# Building a Binder for the RNase P Protein: A Walk Through the Mutants

The target was the protein component of ribonuclease P from Bacillota, the partner of the catalytic RNA that trims precursor tRNAs. The sequence shown may be one domain of it.

Target sequence: MKFTVTIKRNHEFQRLYHKGKSAVTPYLALYCRKNRRMENRLGLTVGKKVGGAVTRNRVRRRVREIYRLHEGELRPGYDIVVVARVKAAFATYRQLERSFLSLADKLGLKAREAGEP

The binder was an antibody Fv, with a heavy chain (HC) and a light chain (LC). Residues are numbered sequentially along each chain, not by an antibody scheme.

Starting binder, HC then LC: VH: EVQLQESGPSLVKPSQTLSLTCSVTGDVQSIYFLSWIRKFPGNKLEYMGYIDYDGDTNYHPSLKSRISITRDTSKNQYYLQLNSVTTEDTATYYCASLLLGVWGAGTTVTVSS VL: DIVLTQSPATLSVTPGDSVSLSCRASQSINNFLHWYQQKSHESPRLLIKYASTLESGIPSRFSGSGSGTDFTLSINSVETEDFGMYFCQQTGGVPPTFGGGTKLEIK

Predicted structure:
Amino acid sequence: MKFTVTIKRNHEFQRLYHKGKSAVTPYLALYCRKNRRMENRLGLTVGKKVGGAVTRNRVRRRVREIYRLHEGELRPGYDIVVVARVKAAFATYRQLERSFLSLADKLGLKAREAGEP
Amino acid sequence: EVQLQESGPSLVKPSQTLSLTCSVTGDVQSIYFLSWIRKFPGNKLEYMGYIDYDGDTNYHPSLKSRISITRDTSKNQYYLQLNSVTTEDTATYYCASLLLGVWGAGTTVTVSS
Amino acid sequence: DIVLTQSPATLSVTPGDSVSLSCRASQSINNFLHWYQQKSHESPRLLIKYASTLESGIPSRFSGSGSGTDFTLSINSVETEDFGMYFCQQTGGVPPTFGGGTKLEIK
């Protein structure tokens, strides 16, 4: 990741859940909040209801890879938490990718394009 | 490509307000944070603060009582005001996008009676 | 604030020498350390971003290494246009901070 650090502490996740903006699809929930940094921070949550350890690790790996590939399309200066929902265990990579990108757009996380207001 | 250029007075009297302008040309939309940095005699650099593209500011705590960073998006200009200056505020002032690594050429301001 | 300590303060070399400049952070900043060159009367020029990524247009004789607290800028075979000030800058903590600089001068 170029300009993103991992969120590791529980209180940072809890702040986003309580004070952040959020949106959901059948596969993912996204929480975000402006930070005071010039860079992004990313947290991933894949709960036990998603499946066993192998399934949870696969979902986590896919969501992290989707973030890495699209990091350049995001605005800097946000804390972001992605929560995998139960249906994420049965999603294709493409379904997870479209889900993530639609949530990022809905929450205003997409980078501005040159020349657009 | 984005270009930054500082402008303003080169001499300011103690207790007055220092006012500087940063003009942006080129890919103006690529600037998410516009920062002000100053370089003292002796080459020490000090981060002063930023304004982001939503207009939210973040100031260094040591300057918070005296500093104001504003912008005019219609002119692609950013402004620094530093109140109640002393001779210790003598420095070269830069505007920069630290995320892009792009700086203006700097403008030297002397605070003197 | 995160303190960046650069050493040495001055480095006198002959063109063709290879050199290393040090930047040490007072706490971990992961790889969020950037290197700049500044010549007299010019704006700072970004050389290396995120500890080791060479900025577009910068000669390959420049390289960066390190993570956490210890960082190095290396110049392989110094050229005459390389003389000037070098400083590190971090974005791993708030606020961003700068090193005191290393002056690279001709012997």
């Amino acid at each position: 990741m170029k300009f993103t650090v991992t969120i590791k502490r529980n209180h940072e996740f809890q702040r986003l859940y309580h004070k952040g903006k959020s949106a959901v699809t059948p596969y993912l929930a996204l929480y975000c909040r402006k930070n005071r940094r010039m860079e992004n921070r990313l947290g991933l949550t894949v709960g036990k209801k998603v499946g066993g350890a192998v399934t949870r690790n696969r979902v986590r790996r896919r969501v992290r890879e989707i973030y890495r590939l699209h990091e350049g399309e995001l605005r800097p200066g946000y804390d972001i938490v992605v929560v995998a929902r139960v249906k994420a265990a049965f999603a294709t990579y493409r379904q997870l990718e479209r889900s993530f990108l639609s949530l990022a757009d809905k929450l205003g996380l997409k980078a501005r394009e040159a020349g657009e207001p | 490509e984005v270009q930054l250029q500082e402008s303003g007075p080169s001499l300011v009297k103690p207790s007055q307000t220092l006012s500087l302008t940063c003009s942006v040309t080129g890919d103006v939309q690529s600037i998410y944070f516009l920062s002000w940095i100053r370089k003292f005699p002796g080459n020490k650099l000090e981060y002063m603060g930023y304004i982001d593209y939503d207009g939210d500011t973040n100031y260094h705590p040591s300057l918070k009582s005296r500093i104001s960073i504003t912008r005019d998006t219609s002119k692609n200009q950013y402004y620094l005001q530093l109140n109640s200056v002393t001779t210790e505020d003598t420095a070269t002032y830069y505007c920069a996008s630290l995320l892009l690594g792009v700086w203006g050429a700097g403008t030297t301001v002397t605070v003197s009676s | 604030d995160i303190v960046l300590t650069q050493s040495p303060a001055t480095l006198s070399v002959t063109p063709g020498d290879s050199v290393s400049l040090s930047c040490r952070a007072s706490q971990s900043i992961n790889n969020f350390l950037h290197w700049y060159q500044q010549k007299s009367h010019e704006s700072p020029r970004l050389l290396i971003k995120y500890a080791s990524t060479l900025e577009s247009g910068i000669p390959s004789r420049f390289s960066g290494s390190g993570s956490g607290t210890d960082f190095t800028l290396s110049i392989n075979s110094v050229e005459t246009e390389d003389f000037g000030m070098y400083f590190c800058q971090q974005t791993g903590g708030v606020p961003p901070t700068f090193g005191g600089g290393t002056k690279l001068e001709i012997k």

The site on the target was mostly loops, with Lys34 and Tyr78 in strands. It was rich in positive charge: Lys2, Lys34, Arg36, Arg37, Arg75 and Arg112. Among these lay the nonpolar Phe3, Val5, Met38 and Pro76, and one acidic residue, Glu39. In the starting model, HC Asp52, Asp54 and Asp56 formed salt bridges with target Lys34, HC aromatics covered Met38 and Pro76, and the LC reached Lys2, Val5, Arg37 and Glu39.

Every structure and every gain, loss or tie described here was computed, not measured.

Each mutant was compared with the reference, meaning the best design so far. The starting binder was the first reference.

## 1. HC Tyr50 to Glu, LC Gly93 to Trp

HC Tyr50, in CDR-H2, packed against target Met38. LC Gly93, in CDR-L3, made only slight contact with target Arg37.

The double mutant was predicted to bind far more tightly to nothing in particular: it was expected to be a much weaker binder, and the reference stayed. The model could not place it reliably, so no new contacts can be read. A charged Glu probably suited the nonpolar Met38 poorly, but the two changes cannot be separated.

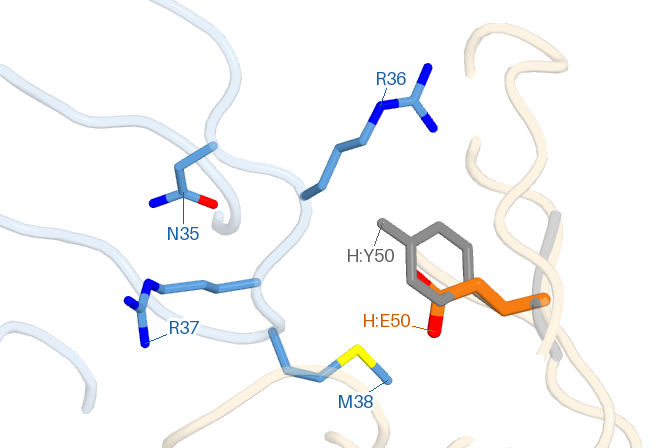
HC Tyr50 to Glu near target Asn35, Arg36, Arg37 and Met38, with the old side chain in gray, the new one in orange and the target in blue. Only one of the repeated predictions is pictured each time, with dashes for its possible hydrogen bonds; a bond that most other predictions lack is treated as absent in the text.

## 2. HC Phe33 to Ile, Tyr53 to Gln, Asp56 to Glu

HC Phe33, in CDR-H1, packed on target Met38 and Pro76. In CDR-H2, Tyr53 hydrogen-bonded to Arg75 and packed on Arg75 and Arg112, while Asp56 paired with Lys34.

Together these changes were predicted to be severely damaging, and the reference was kept. Again the binding pose was too uncertain to interpret. Asp56 to Glu preserved the charge, so the loss of two aromatic rings is the likelier problem, though no single change was isolated.

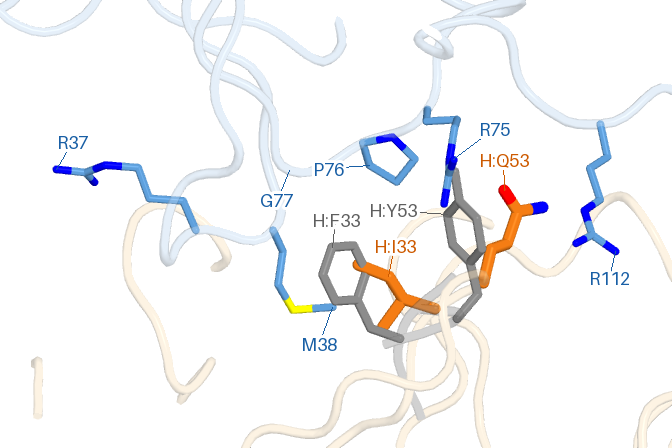
HC Phe33 to Ile and Tyr53 to Gln, with target Arg37, Met38, Arg75, Pro76, Gly77 and Arg112.

## 3. HC Asp54 to Lys, Leu99 to Arg

HC Asp54, in CDR-H2, formed salt bridges with target Lys34 and Arg75. HC Leu99, in CDR-H3, packed on Pro76.

This mutant was predicted to bind much more weakly, so it was not carried forward. Its placement was unreliable too. Lys54 would put positive charge where the target already had Lys34 and Arg75, and repulsion is a reasonable inference. How much Arg99 contributed is unknown.

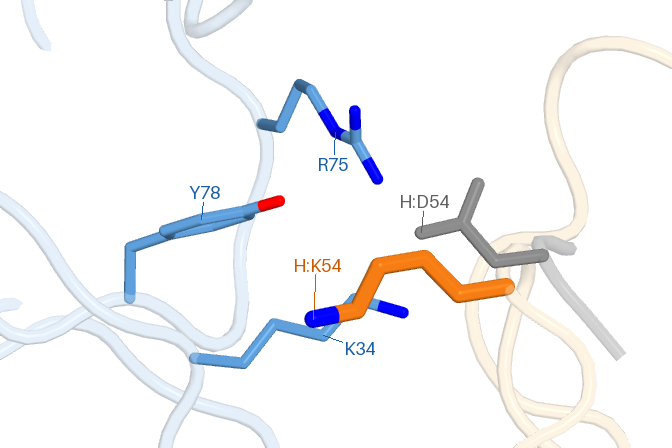
HC Asp54 to Lys, the mutant laid onto the earlier design's pose, with target Lys34, Arg75 and Tyr78.

## 4. LC Asn30 to Ser, Thr91 to Ser, Val94 to Ile

LC Asn30, in CDR-L1, only brushed target Val5. In CDR-L3, Thr91 hydrogen-bonded to Glu39 and Val94 packed on Arg37.

The triple change was predicted to be tolerated, with binding about level with the reference, which stayed in place. Ser91 kept the bond to Glu39, as its retained hydroxyl would allow. Ile94 packed on both Arg36 and Arg37, Ser30 had no steady contact, and HC Tyr47 lost its packing on Met38.

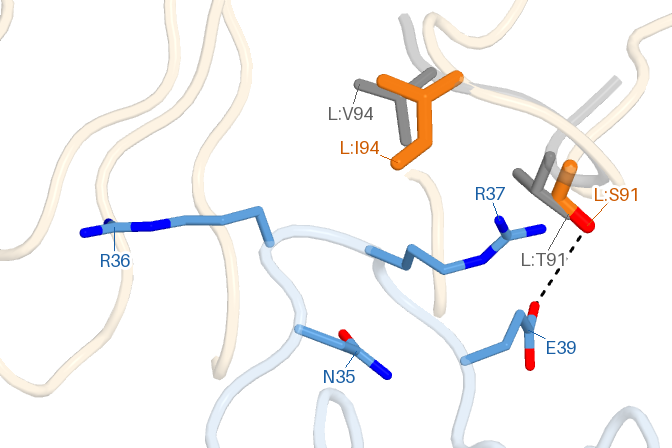
LC Val94 to Ile and Thr91 to Ser, with target Asn35, Arg36, Arg37 and Glu39.

## 5. LC Ile29 to Val, Val94 to Met

These changes were also made on the starting binder. LC Ile29, in CDR-L1, had no steady contact with the target, and Val94 packed on Arg37.

The pair was predicted to be helpful, and this mutant became the new reference. The listed contacts do not explain the gain: Met94 still packed on Arg37, Val29 still touched nothing steadily, and HC Tyr47 again lost Met38. Methionine's longer side chain may have covered Arg37 better, but the pair was not split.

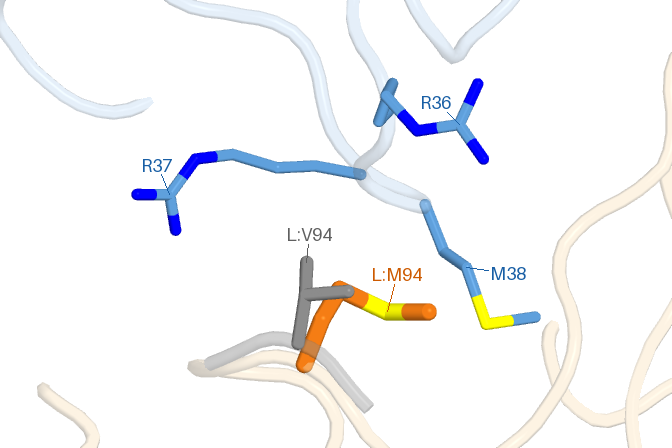
LC Val94 to Met, with target Arg36, Arg37 and Met38.

## 6. HC Asp52 to Pro, LC Gly92 to Ser

HC Asp52, in CDR-H2, formed a salt bridge with target Lys34. LC Gly92, in CDR-L3, lay close to Arg37 with little contact.

The mutant was expected to be a far weaker binder, and the reference held. The whole pose shifted. Pro52 packed on Pro76, and the backbone of Ser92 hydrogen-bonded to Arg37. HC Tyr32 moved to Lys2 and Phe3, giving up Pro76 and the backbone of Arg112, and HC Tyr53 no longer packed on Arg75. Uncharged proline could not pair with Lys34, which probably hurt, although Ser92 changed at the same time.

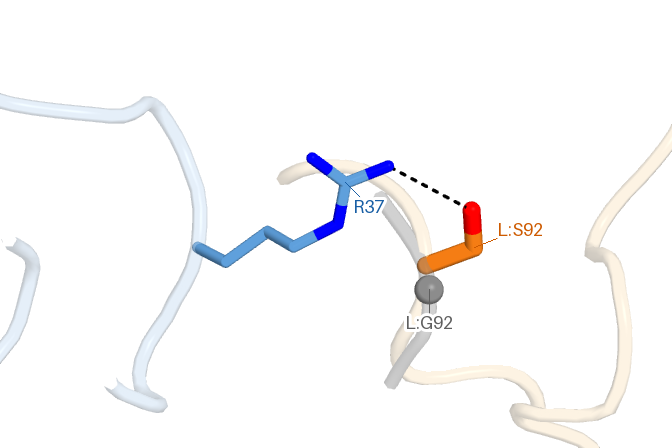
LC Gly92 to Ser beside target Arg37, the old binder laid onto the new pose.

## 7. HC Leu99 to Lys

In the reference, HC Leu99, in CDR-H3, packed on target Met38 and Pro76.

This single change was predicted to be advantageous, and the mutant became the reference. Lys99 formed a salt bridge with Glu39 and kept its packing on Pro76, though it gave up Met38. Pairing opposite charges is the likely reason. On the LC, Asn31 gained a hydrogen bond to the backbone of Lys2, and Thr91 now packed on Glu39.

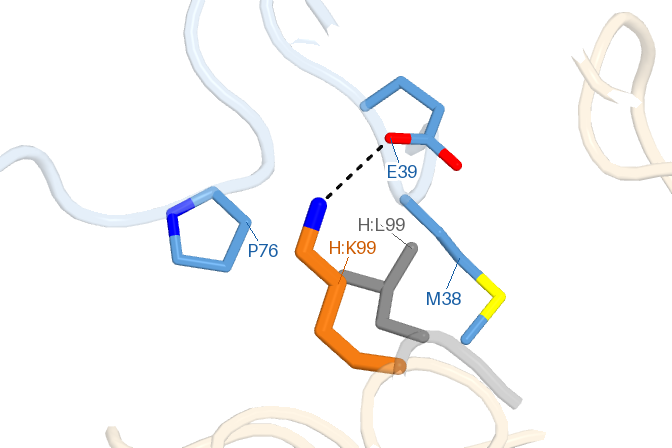
HC Leu99 to Lys, with target Met38, Glu39 and Pro76.

## 8. HC Gln29 to Glu

HC Gln29, in CDR-H1, hydrogen-bonded to target Arg112.

The change was predicted to be harmless, neither gain nor loss, and the reference stayed. Despite its opposite charge, Glu29 made only slight contact with Arg112. Elsewhere, LC Met94 and Pro96 gained packing on Met38, while HC Tyr53 lost its hydrogen bond to Arg75 and HC Asn58 its packing on Arg36. Those shifts may have cancelled out.

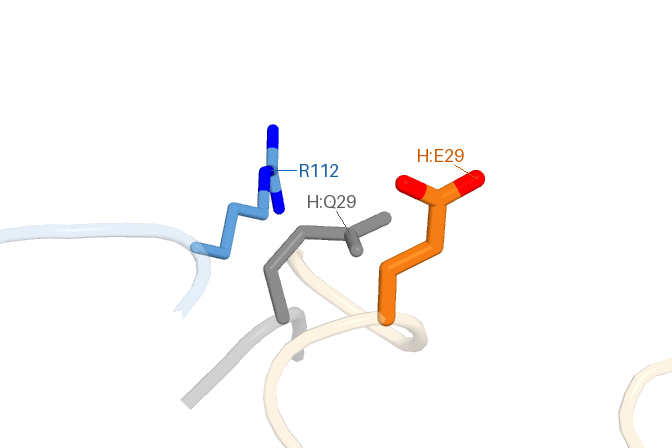
HC Gln29 to Glu, with target Arg112.

## 9. LC Thr53 to Tyr

LC Thr53, in CDR-L2, had only marginal contact with target Lys2.

This mutant was predicted to bind about as well as the reference, which was retained. Tyr53 packed on Lys2, and LC Pro96 gained packing on Met38. The larger ring found more surface, but the contacts do not show why that brought no predicted benefit.

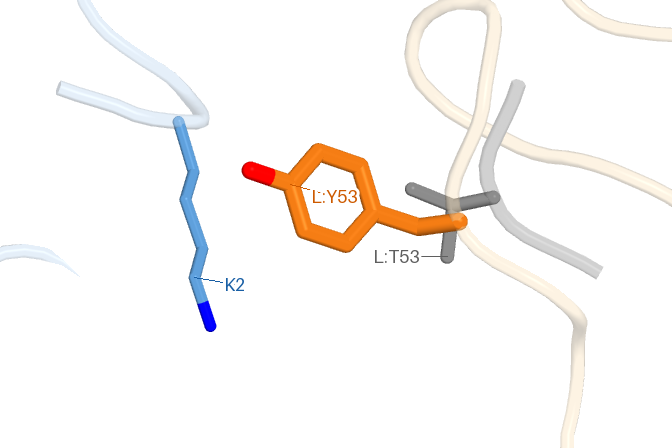
LC Thr53 to Tyr, with target Lys2.

## 10. LC Asn30 to Ser, Thr91 to Ser, Gly92 to Leu

LC Asn30 just grazed target Val5, Thr91 hydrogen-bonded to and packed on Glu39, and Gly92 barely met Arg37.

The combination was expected to be a stronger binder, and it became the reference. Leu92 packed on Val5, and its backbone hydrogen-bonded to Arg37. Ser91 kept both contacts with Glu39, Ser30 had none that was steady, and LC Thr53 gained a hydrogen bond to Lys2. Leucine gave nonpolar Val5 a nonpolar partner, a plausible source of the gain, but the three changes arrived together.

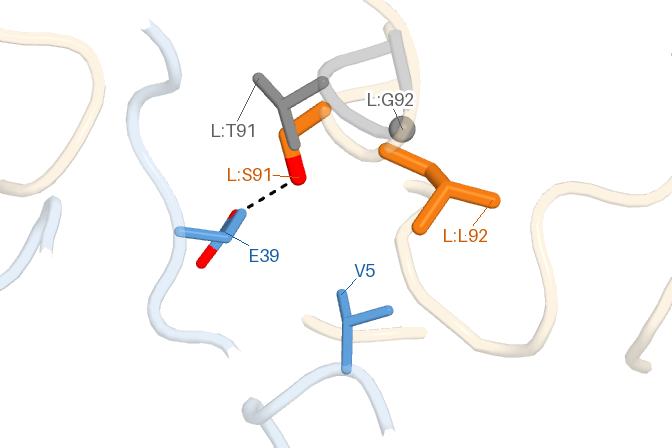
LC Thr91 to Ser and Gly92 to Leu, with target Val5 and Glu39.

## 11. LC Tyr50 to Lys

LC Tyr50, in CDR-L2, packed on target Phe3 and Glu39 and hydrogen-bonded to Glu39.

The change was predicted to be damaging, so the reference stood. Lys50 made no steady contact with the target. LC Asn31 gained packing on Phe3 but lost the backbone of Lys2, LC Phe32 lost Phe3, and HC Lys99 lost Pro76. Lysine has no aromatic ring to set against Phe3, which probably accounts for part of the loss.

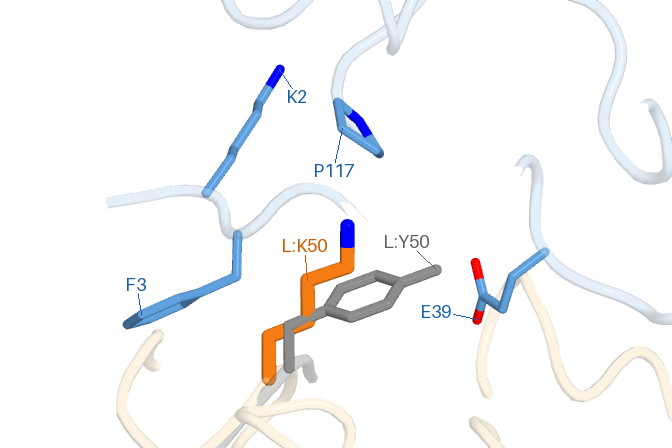
LC Tyr50 to Lys, with target Lys2, Phe3, Glu39 and Pro117.

## 12. LC Met94 to Ile

LC Met94 packed on target Arg37.

The mutant was predicted to bind more weakly and was set aside. Ile94 actually packed on both Arg36 and Arg37, while HC Tyr50 lost its packing on Met38. Branched, shorter isoleucine may have fitted less well here, but the contacts give no clear explanation.

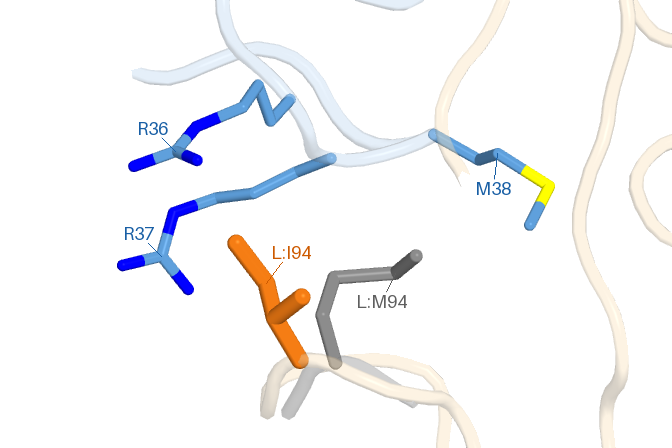
LC Met94 to Ile, with target Arg36, Arg37 and Met38.

## 13. HC Lys99 to Leu, LC Phe32 to Val, LC Met94 to Val

HC Lys99 paired with target Glu39 and packed on Pro76. LC Phe32, in CDR-L1, packed on Phe3, Thr4, Val5 and Glu39, and LC Met94 on Arg37.

Combined, the changes were predicted to be highly damaging, and the reference remained. Leu99 kept only Pro76, Val32 only Val5, and Val94 still packed on Arg37. HC Gln29 gained a hydrogen bond to the backbone of Glu116, but HC Tyr32 lost Ala111, HC Asn58 lost the backbone of Arg36, and LC Asn31 lost that of Lys2. The missing charge pair and the smaller side chain at LC 32 probably both mattered; their shares are unknown.

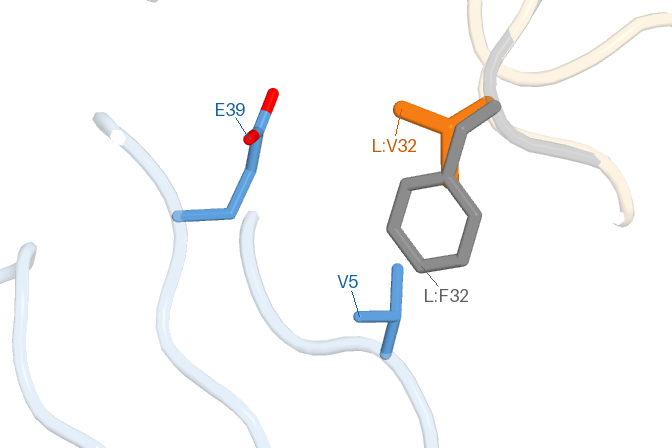
LC Phe32 to Val, the old binder laid onto the new pose, with target Val5 and Glu39.

## 14. LC Leu92 to Glu

LC Leu92 packed on target Val5, and its backbone hydrogen-bonded to Arg37.

This change was predicted to be harmful, and the reference was unchanged. Glu92 kept the backbone bond but lost Val5. A charged side chain is a poor match for a nonpolar valine, the likely reason for the drop.

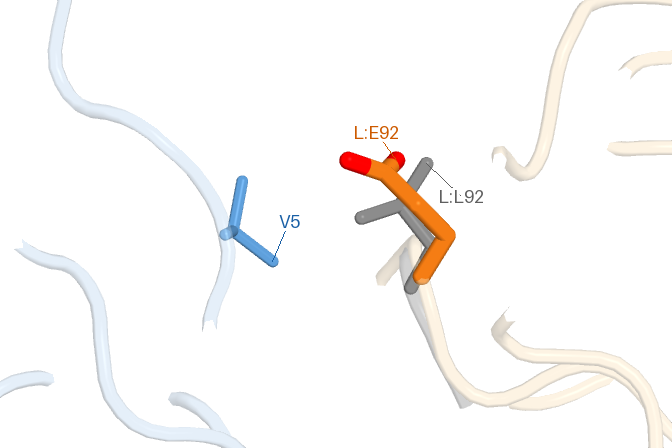
LC Leu92 to Glu, with target Val5.

## 15. LC Asn31 to Glu

LC Asn31, in CDR-L1, hydrogen-bonded to the backbone of target Lys2.

The mutant was predicted to match the reference, no better and no worse, and was not carried forward. Glu31 formed a salt bridge with Lys2. LC Tyr50 and Ser52 also gained contacts with Lys2, while LC Thr53 lost its hydrogen bond there. The contacts do not show why the added charge pair brought no net gain.

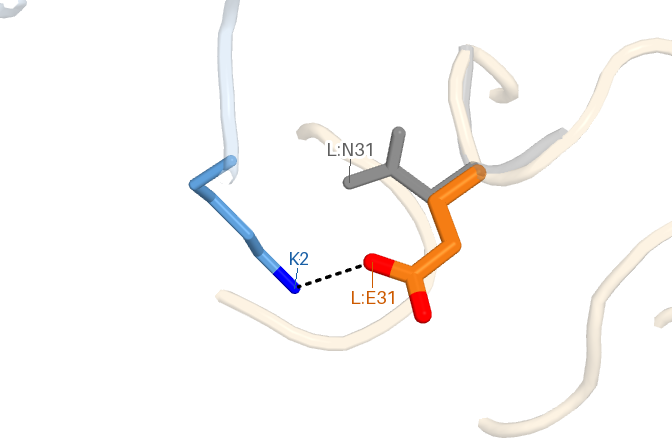
LC Asn31 to Glu, with target Lys2.

## The design left standing

The best design overall was the mutant from trial 10. It carried HC Leu99 to Lys and, on the LC, Ile29 to Val, Asn30 to Ser, Thr91 to Ser, Gly92 to Leu and Val94 to Met. It was predicted to bind much more tightly than the starting binder, with a confidently modelled interface.

Final binder, HC then LC: VH: EVQLQESGPSLVKPSQTLSLTCSVTGDVQSIYFLSWIRKFPGNKLEYMGYIDYDGDTNYHPSLKSRISITRDTSKNQYYLQLNSVTTEDTATYYCASLKLGVWGAGTTVTVSS VL: DIVLTQSPATLSVTPGDSVSLSCRASQSVSNFLHWYQQKSHESPRLLIKYASTLESGIPSRFSGSGSGTDFTLSINSVETEDFGMYFCQQSLGMPPTFGGGTKLEIK

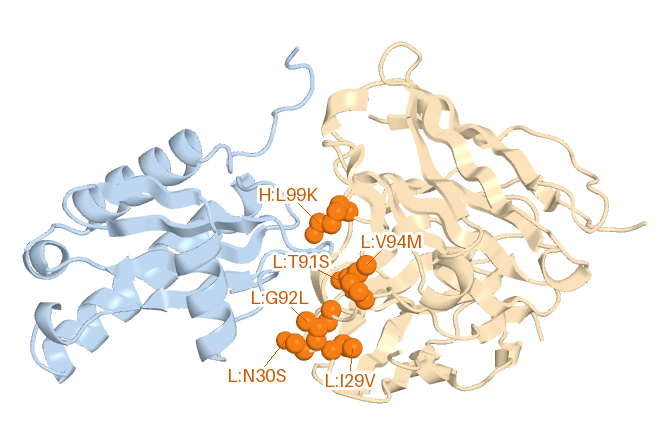
The whole final complex, with the target in pale blue, the binder in pale orange and the side chains that differ from the start as orange spheres.

## What this target wants from a binder

The predictions favor acidic side chains facing Lys34. HC Asp52, Asp54 and Asp56 all paired with it in the final model, and mutants that lost Asp52 or reversed the charge at 54 fell far behind, though always with a second change present.

They favor aromatics over the nonpolar patches: HC Tyr50 and Phe33 at Met38, with Phe33 also on Pro76, and LC Phe32 and Tyr50 around Phe3. Only LC Tyr50 was tested alone, and replacing it with Lys was predicted to hurt.

At HC 99, Lys was favored over Leu in a single-change test, consistent with its pairing with Glu39. Arg there was tried only alongside Asp54 to Lys, so it remains unresolved. At LC 92, a nonpolar Leu beside Val5 was favored over Glu. At LC 94, Met was favored over Ile, for reasons the contacts leave open.

HC 29, LC 31 and LC 53 looked more forgiving: the one change tried at each was predicted to make no difference. The main things to avoid are positive charge near Lys34 and Arg75, acidic side chains against Met38 or Val5, and the loss of several aromatic contacts at once.